Researcher: The target is the DUF4258 domain-containing protein from Methanocella conradii, possibly one domain of it: MSKKPRISVGHIKKLIKDGRVEFNEHGLYRSIQRNITIDQAIYTIMNGELIEKNENITPYPTAKFRCEIDGKMLIVHITQSRFYIVIRTVYWES

The starting antibody Fv, numbered sequentially along each chain, is: VH: EVKLVESGGGLVKPGGSLKLSCAASGFTLKSNYMSWVRQTADKRLEWVASITPLGFAFYSGSVKGRFTISRDIARNILYLQMSSLRSEDTAMYYCARAEGNLYAMDHWGQGTLVTVSS VL: DVVVTQTPLSLPVSLGDQASISCRSSEVPLSKERSLLVEWYLQKPGQSPKLLIYKLSDRYPGVPDRFSGSGSGTDFTLKISRVEAEDLGVYYCFDRFFSRSKFGGGTKLEIK

Predicted complex (target, then binder):
């Protein structure tokens, strides 16, 4: 049995440092709607806390990161594909 | 006054390398989203690469792995290191700025010409 | 891969005419609001491109109100209500989509 891909924070950070990060359509829309910059989202992945992962989703696992940005908590939800990180949505935690 | 001045263009053979510079004044590179955009002889525009205020870089598929965008924050200079150059990389190369989270390129330099020919 | 198709390639007008330029992105959005990051640029002969419209419909400061942008989904339009001599040149749309961002092929606005 092939093992399912696992969330690896080290691999996620390496992909981001290599510039292998992008938004999907929904994530980009939400970033603009909610006035969340690309840098705030990337900062949250690089320096925030992994608060959720789902390794049972196909084809790729997902994760959520949380970080305090200017007194508010930012949540960034990603897909970890083999070669890219896809930012699926961004939002402020109530 | 915001000003962007590109330099470092020239004639280079296929497979060669070239490093472009963009001297910025009137703002700091540290606070701004910066891009390289090229224009070929048929007047088509192509986005090439961007770098965020925190230094994260993104590339078009046509240049990924061959070009590197970088900055010297202290000198306020944006760079484009080009390697493995091909004839289709022949273009006028512009640097451009987007203030804050607008992302739109509201200031462009005059461009520097790169010609890749044998 | 994303393709942005811009029409027409050439738009001959008389001064004072209305003008309309269209772009279509091949990328089908997951959200109908994807078009929010469309930009329009004007390049005059011998000059660098200049920003006219960003975020689909917001005019950059100093851009006359005769320029308006609109669109939905994958279809975007720039309109000029009364063309002036200073408006002549080549117009480009830009579909901002992170590492997959693309310009349209350009539309030359010129006198009949």
């Amino acid at each position: 049995m092939s093992k399912k891909p696992r969330i690896s924070v080290g691999h996620i950070k390496k992909l981001i440092k290599d510039g292998r990060v992008e938004f999907n359509e929904h994530g980009l829309y939400r970033s603009i709607q909610r006035n969340i910059t690309i840098d705030q989202a990337i900062y949250t992945i690089m320096n925030g806390e992994l608060i959720e992962k789902n390794e049972n989703i196909t084809p790729y696992p997902t994760a959520k990161f949380r970080c305090e940005i200017d007194g508010k908590m930012l949540i960034v939800h990603i897909t970890q594909s083999r070669f890219y990180i896809v930012i699926r949505t961004v939002y402020w935690e109530s | 006054e915001v000003k962007l001045v590109e330099s470092g263009g020239g004639l280079v053979k296929p497979g060669g390398s070239l490093k472009l510079s963009c001297a910025a004044s009137g703002f700091t590179l540290k606070s701004n989203y910066m891009s390289w955009v090229r224009q070929t002889a048929d007047k088509r525009l192509e986005w090439v690469a961007s770098i965020t205020p925190l230094g994260f870089a993104f590339y078009s598929g046509s240049v990924k792995g061959r070009f590197t965008i970088s900055r010297d924050i202290a000198r306020n200079i944006l760079y484009l290191q080009m390697s493995s150059l091909r004839s289709e990389d022949t273009a006028m190369y512009y640097c451009a700025r987007a203030e804050g989270n607008l992302y739109a390129m509201d200031h462009w330099g005059q461009g520097t010409l790169v010609t890749v020919s044998s | 891969d994303v393709v942005v198709t811009q029409t027409p390639l050439s738009l001959p007008v008389s001064l004072g005419d209305q003008a309309s330029i269209s772009c279509r992105s091949s990328e089908v959005p997951l959200s109908k609001e994807r078009s929010l990051l469309v930009e329009w640029y004007l390049q005059k002969p011998g000059q660098s491109p200049k920003l006219l419209i960003y975020k689909l419909s917001d005019r950059y400061p100093g851009v006359p109100d005769r320029f308006s942008g609109s669109g939905s989904g994958t279809d975007f339009t720039l309109k000029i209500s009364r063309v002036e001599a200073e408006d002549l040149g080549v117009y480009y749309c830009f579909d901002r989509f992170f590492s997959r961002s693309k310009f349209g092929g350009g539309t030359k606005l010129e006198i009949k």

Modeller: All structures and binding outcomes here are predictions, with no affinity measurements behind them.

Researcher: The first mutant combines heavy F56Y and light L36Q. Heavy F56, in CDR-H2, packs against target I16 and I42; light L36, in CDR-L1, against target Y29. Characterise the outcome.

Modeller: Predicted binding improves, making this the reference. Heavy Y56 contacts target G19, V21 and I42 and hydrogen-bonds to G19's backbone, while light Q36 only grazes Y29. Heavy K64's hydrogen bond and light R100's salt bridge disappear. The added hydroxyl may help, but neither edit is isolated.

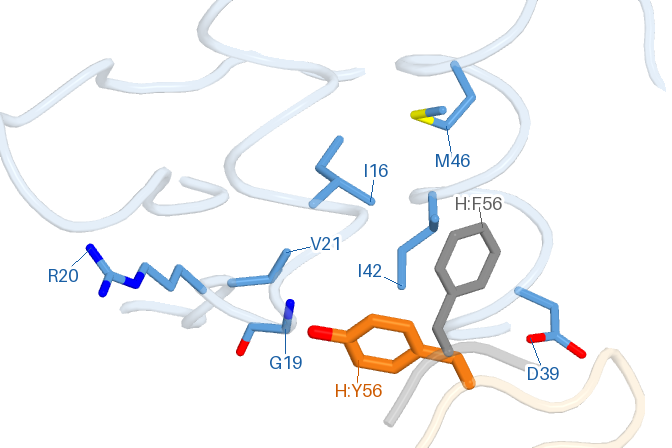
Heavy F56Y near target I16, G19, V21 and I42, with the old side chain gray, the new orange and target residues blue. The close-ups each come from a single predicted structure, whose polar contacts are dashed; the text follows the consensus of the predictions, so the two can differ.

Researcher: Light F98, in CDR-L3, lies against target E22, F23 and I38. Does F98R bind more tightly or more loosely?

Modeller: More loosely, in the model. Arginine keeps only F23, heavy Y103 loses target I38, and light E27 nears the like-charged target E25. A charged side chain probably suits this largely hydrophobic patch poorly.

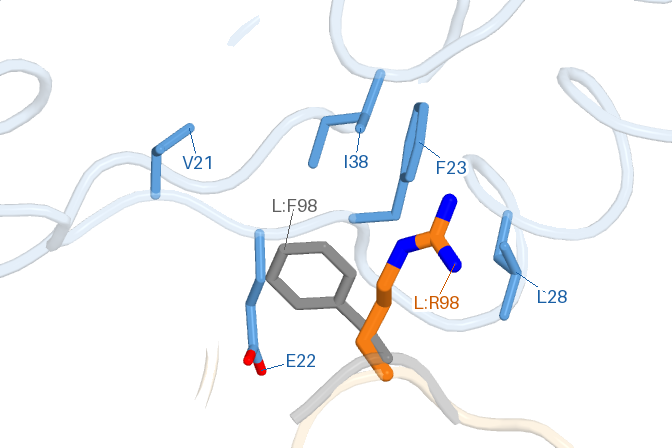
Light F98R with target E22, F23 and I38.

Researcher: Light E33, in CDR-L1, hydrogen-bonds to H26 and packs against Y29 on a target helix. Light R100, in CDR-L3, brushes target F23. Describe how E33K with R100F binds.

Modeller: It is predicted to bind far more weakly, with no reliable placement on the target. Lysine cannot accept a hydrogen bond as glutamate can, which may matter, though R100F could contribute.

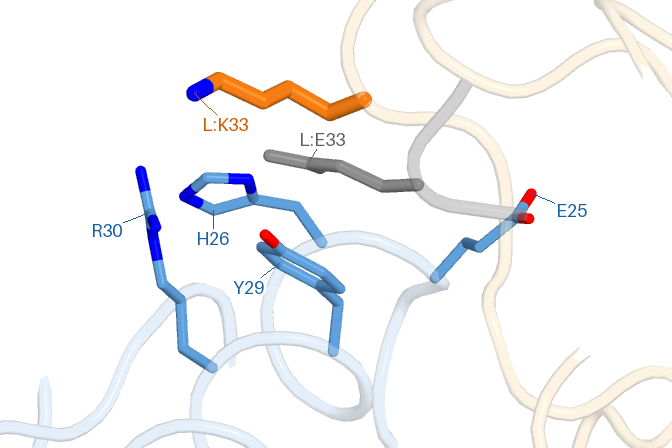
Light E33K with target H26 and Y29.

Researcher: Heavy L54, in CDR-H2, touches target D39 and hydrogen-bonds to it through the backbone. What comes of heavy L54T with light E33F, again replacing H26's partner?

Modeller: Predicted binding is severely impaired, and the pose is uncertain. Phenylalanine lacks the carboxylate, and threonine is shorter than leucine; either could be responsible.

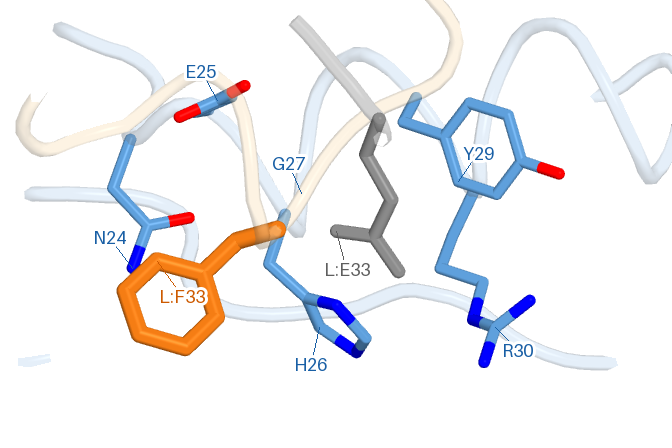
Light E33F, overlaid on the reference pose, with target H26 and Y29.

Researcher: Light L37, in CDR-L1, rests on target L28 and I32. Is light L37G with E33G, at that same helix, tighter or looser?

Modeller: Far looser by prediction, without a dependable pose. The glycines remove both a polar and a hydrophobic contact, and may make the loop floppier.

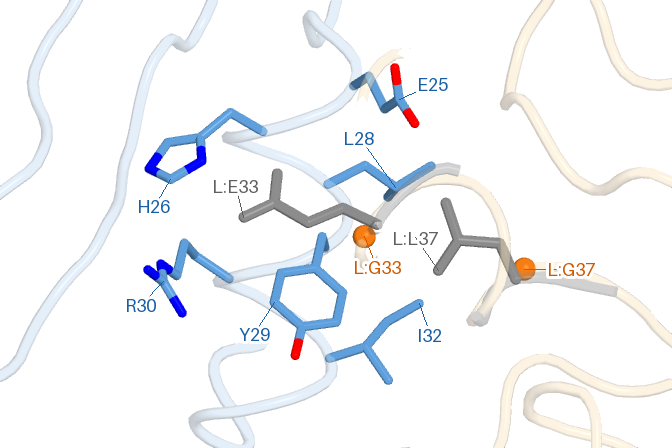
Light E33G and L37G, overlaid on the reference pose, with target H26, L28, Y29 and I32.

Researcher: Heavy P53, in CDR-H2, only skims target D39. How does heavy P53T compare when paired with light E33G, opposite H26 and Y29?

Modeller: Modelled binding is much weaker. Heavy T53 gains backbone and side-chain hydrogen bonds to D39, but light G33 loses H26 and hardly reaches Y29, and heavy Y103 loses target I32. The new bonds apparently cannot compensate, though losing proline might also cost something.

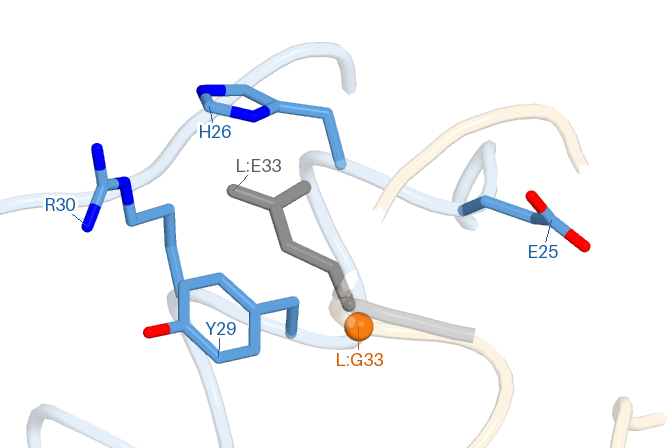
Light E33G with target H26 and Y29.

Researcher: Heavy F58, in CDR-H2, contacts target I38, and heavy N101, in CDR-H3, contacts target T37. Characterise F58L with N101F.

Modeller: Predicted binding drops sharply, and no trustworthy pose emerges. Leucine has less reach, while phenylalanine brings bulk to a polar target loop. This mutant cannot separate those effects.

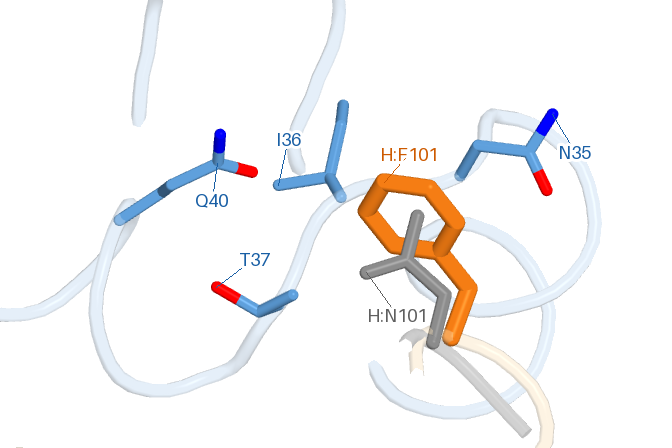
Heavy N101F with target N35 and T37.

Researcher: Heavy T52, in CDR-H2, touches target I38 and hydrogen-bonds to D39. Heavy Y56 meets target G19, V21 and I42. Does T52I with Y56R tighten or loosen binding?

Modeller: It is expected to loosen it greatly; the complex has no convincing arrangement. Isoleucine lacks the hydroxyl for D39, and arginine brings charge to hydrophobic neighbours. Both are plausible causes.

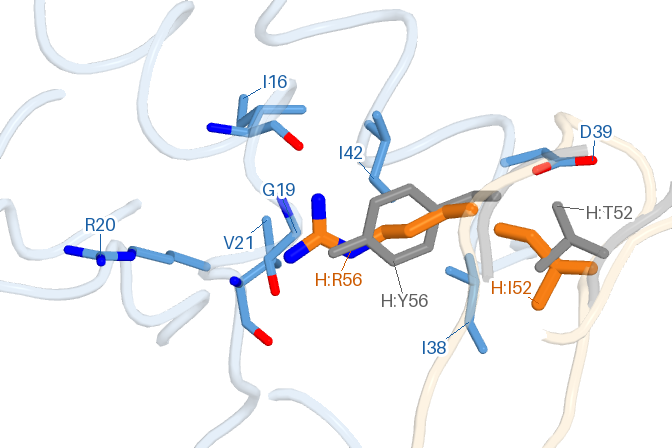
Heavy T52I and Y56R, overlaid on the reference pose, with target G19, V21, D39 and I42.

Researcher: Back to light F98, against target E22, F23 and I38. Describe how F98Y binds.

Modeller: Much more weakly than the reference, in the prediction. Tyrosine keeps those contacts and adds L28, but heavy Y103 loses target I38 and light R34 stops packing against target E25. The hydroxyl may displace its neighbours, although the contacts hardly explain so large a drop.

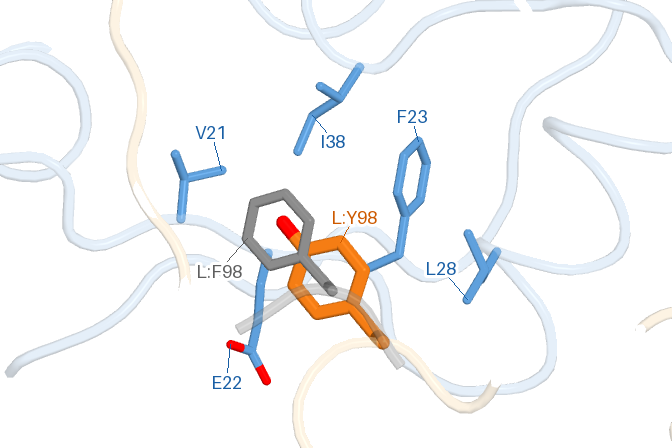
Light F98Y with target E22, F23, L28 and I38.

Researcher: Heavy N32, in CDR-H1, has no consistent target contact, and heavy L54 meets target D39. What is the outcome of N32Y with L54M?

Modeller: Improved predicted binding, so both enter the reference. Heavy M54 keeps the D39 contacts and also reaches target I42, while heavy Y32 stays unengaged. Methionine's longer, flexible side chain may explain the gain, but an indirect effect of Y32 remains possible.

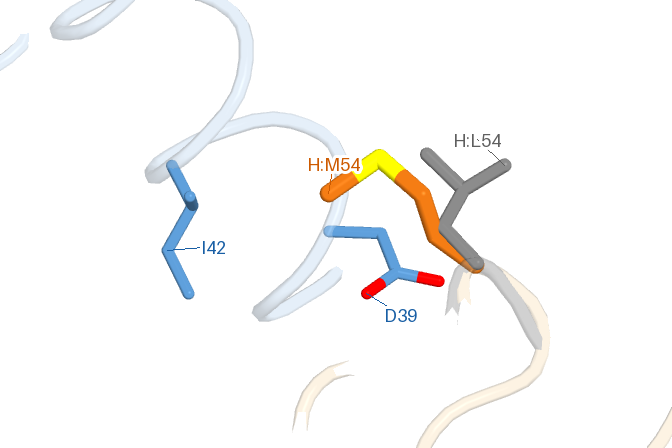
Heavy L54M with target D39 and I42.

Researcher: Is heavy F58L alone, replacing the ring against target I38, tighter or looser?

Modeller: Far looser, as computed. Leucine loses I38 and just grazes target V21. Heavy T52 and M54 also stop packing against D39 and I42, respectively, suggesting that the ring helps seat the whole loop.

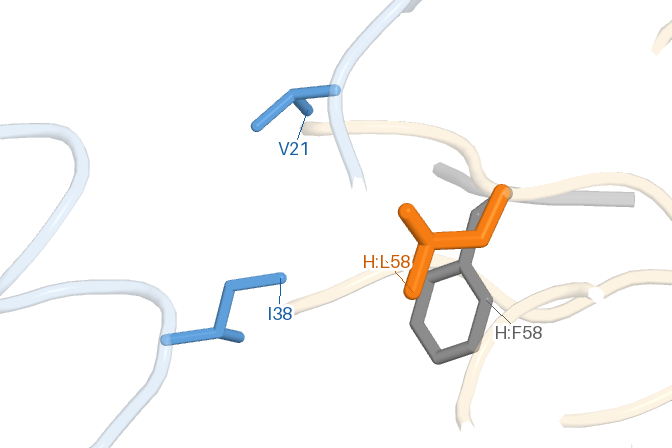
Heavy F58L with target V21 and I38.

Researcher: Heavy Y56 bonds to target G19 and packs against V21 and I42; light E33 bonds to target H26. How does heavy Y56V with light E33S compare?

Modeller: It is predicted to bind far more weakly, with its position unresolved. Both side chains shrink and probably fall short of their partners, though their separate costs are unknown.

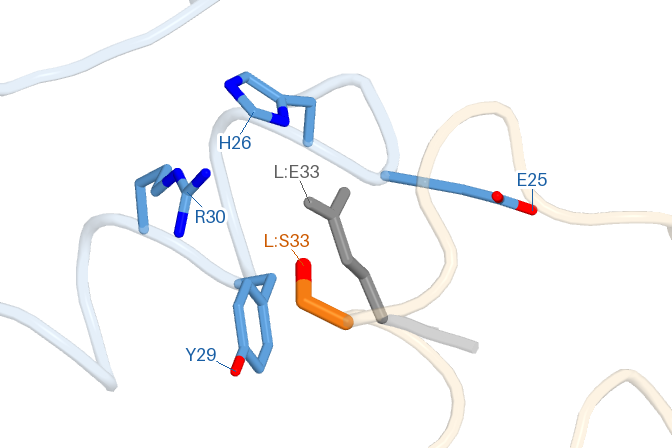
Light E33S, overlaid on the reference pose, with target H26 and Y29.

Researcher: In CDR-L1, light P29 brushes target E25, and light S35 has no regular contact. Characterise P29S with S35G.

Modeller: Predicted binding improves, and this becomes the reference. Neither new residue touches the target consistently, so contacts don't explain it. Added flexibility might let the loop settle better.

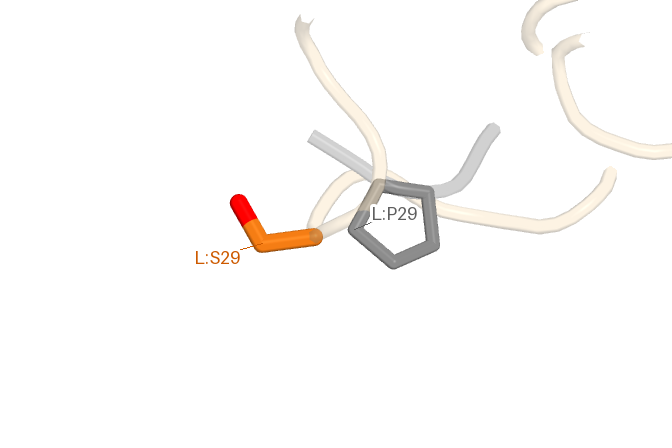
Light P29S, with the previous binder overlaid on the new pose and no target residue close enough to draw.

Researcher: Heavy Y33, in CDR-H1, packs against target I38, and heavy Y103, in CDR-H3, against I32 and I38. Tighter or looser with Y33P and Y103G?

Modeller: The model says much looser. Both positions lose contact, and hydrogen bonds from heavy N101 to target N35 and light R100 to target F23 vanish. Light F97 and F98 pick up target L28, but that apparently cannot replace two rings covering hydrophobic surface.

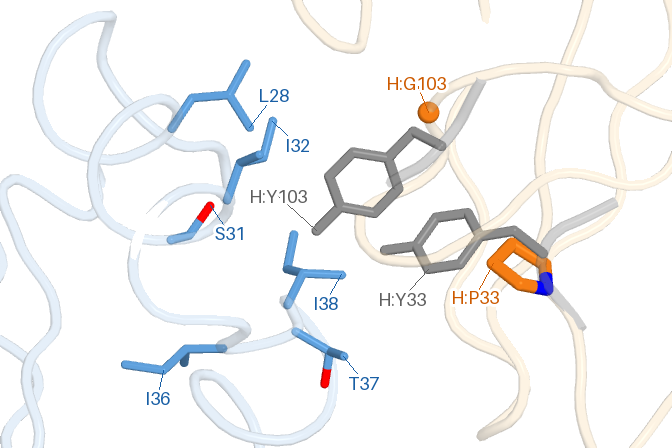
Heavy Y33P and Y103G with target I32 and I38.

Researcher: Light R100 now hydrogen-bonds to target F23's backbone, and light F98 still contacts E22, F23 and I38. Describe light F98Y with R100I.

Modeller: Expected binding is far weaker, with no credible pose. Isoleucine's side chain cannot donate that bond, but F98Y already fares badly alone, so R100I's share is unclear.

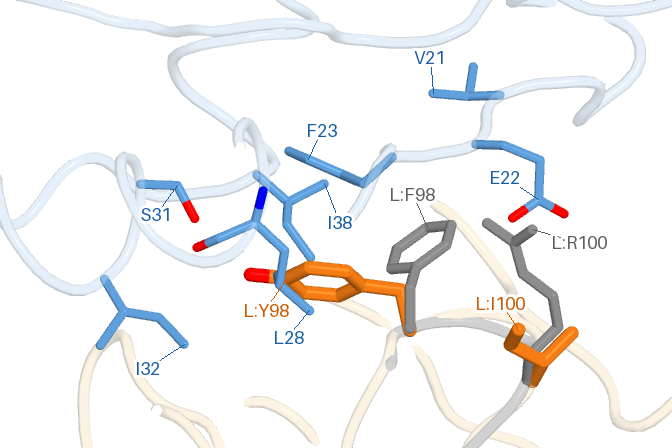
Light F98Y and R100I, overlaid on the reference pose, with target E22, F23 and I38.

Researcher: Light R96, in CDR-L3, makes slight contact with target L28. What is the outcome of R96N?

Modeller: Improved predicted binding, and a new reference. Asparagine only skims L28 and I32. Heavy Y103 and light F98 gain L28, and heavy F58 gains V21, while heavy Y33 and Y103 lose I38 and heavy N101 loses T37. Removing a long, charged side chain may let the rings repack.

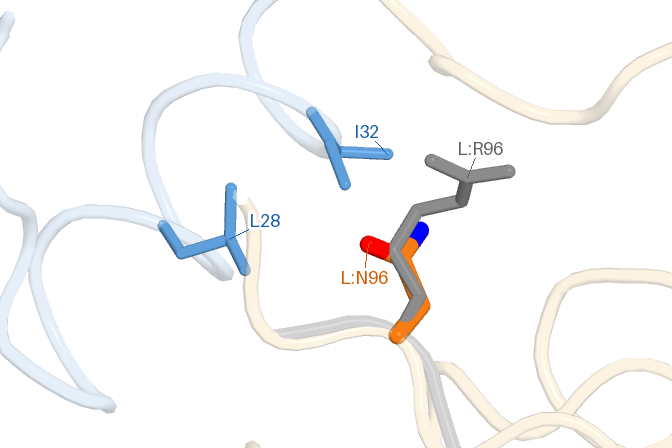
Light R96N with target L28 and I32.

Researcher: Which design is best overall?

Modeller: That last mutant, carrying heavy N32Y, L54M and F56Y with light P29S, S35G, L36Q and R96N. It has a confidently modelled interface and is predicted to bind far better than the start: VH: EVKLVESGGGLVKPGGSLKLSCAASGFTLKSYYMSWVRQTADKRLEWVASITPMGYAFYSGSVKGRFTISRDIARNILYLQMSSLRSEDTAMYYCARAEGNLYAMDHWGQGTLVTVSS VL: DVVVTQTPLSLPVSLGDQASISCRSSEVSLSKERGQLVEWYLQKPGQSPKLLIYKLSDRYPGVPDRFSGSGSGTDFTLKISRVEAEDLGVYYCFDNFFSRSKFGGGTKLEIK

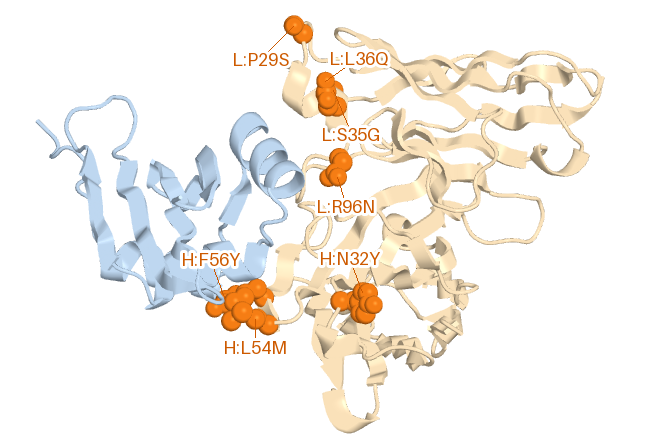
The final complex, target pale blue and binder pale orange, with side chains that differ from the start as orange spheres.

Researcher: What does this target want from a binder?

Modeller: The predictions favor hydrophobic cover with polar anchors around it. Phenylalanine suits light 98, against target F23, L28 and I38, and heavy 58, by V21. Heavy Y103 and light L37 cover L28 and I32. Heavy Y56 ends up against I16 and I42, without its earlier G19 bond.

For anchors, they favor heavy T52 and the heavy M54 backbone at target D39, heavy N101 at N35, light S31 and R34 at E25, light R100 at E22, and light E33 at H26. Every mutant replacing light E33 fares far worse, though each carries a second edit.

They favor a small, neutral residue at light 96 and perhaps a more flexible CDR-L1. Avoid arginine or tyrosine at light 98, leucine at heavy 58, and stripping large side chains from the hydrophobic patch.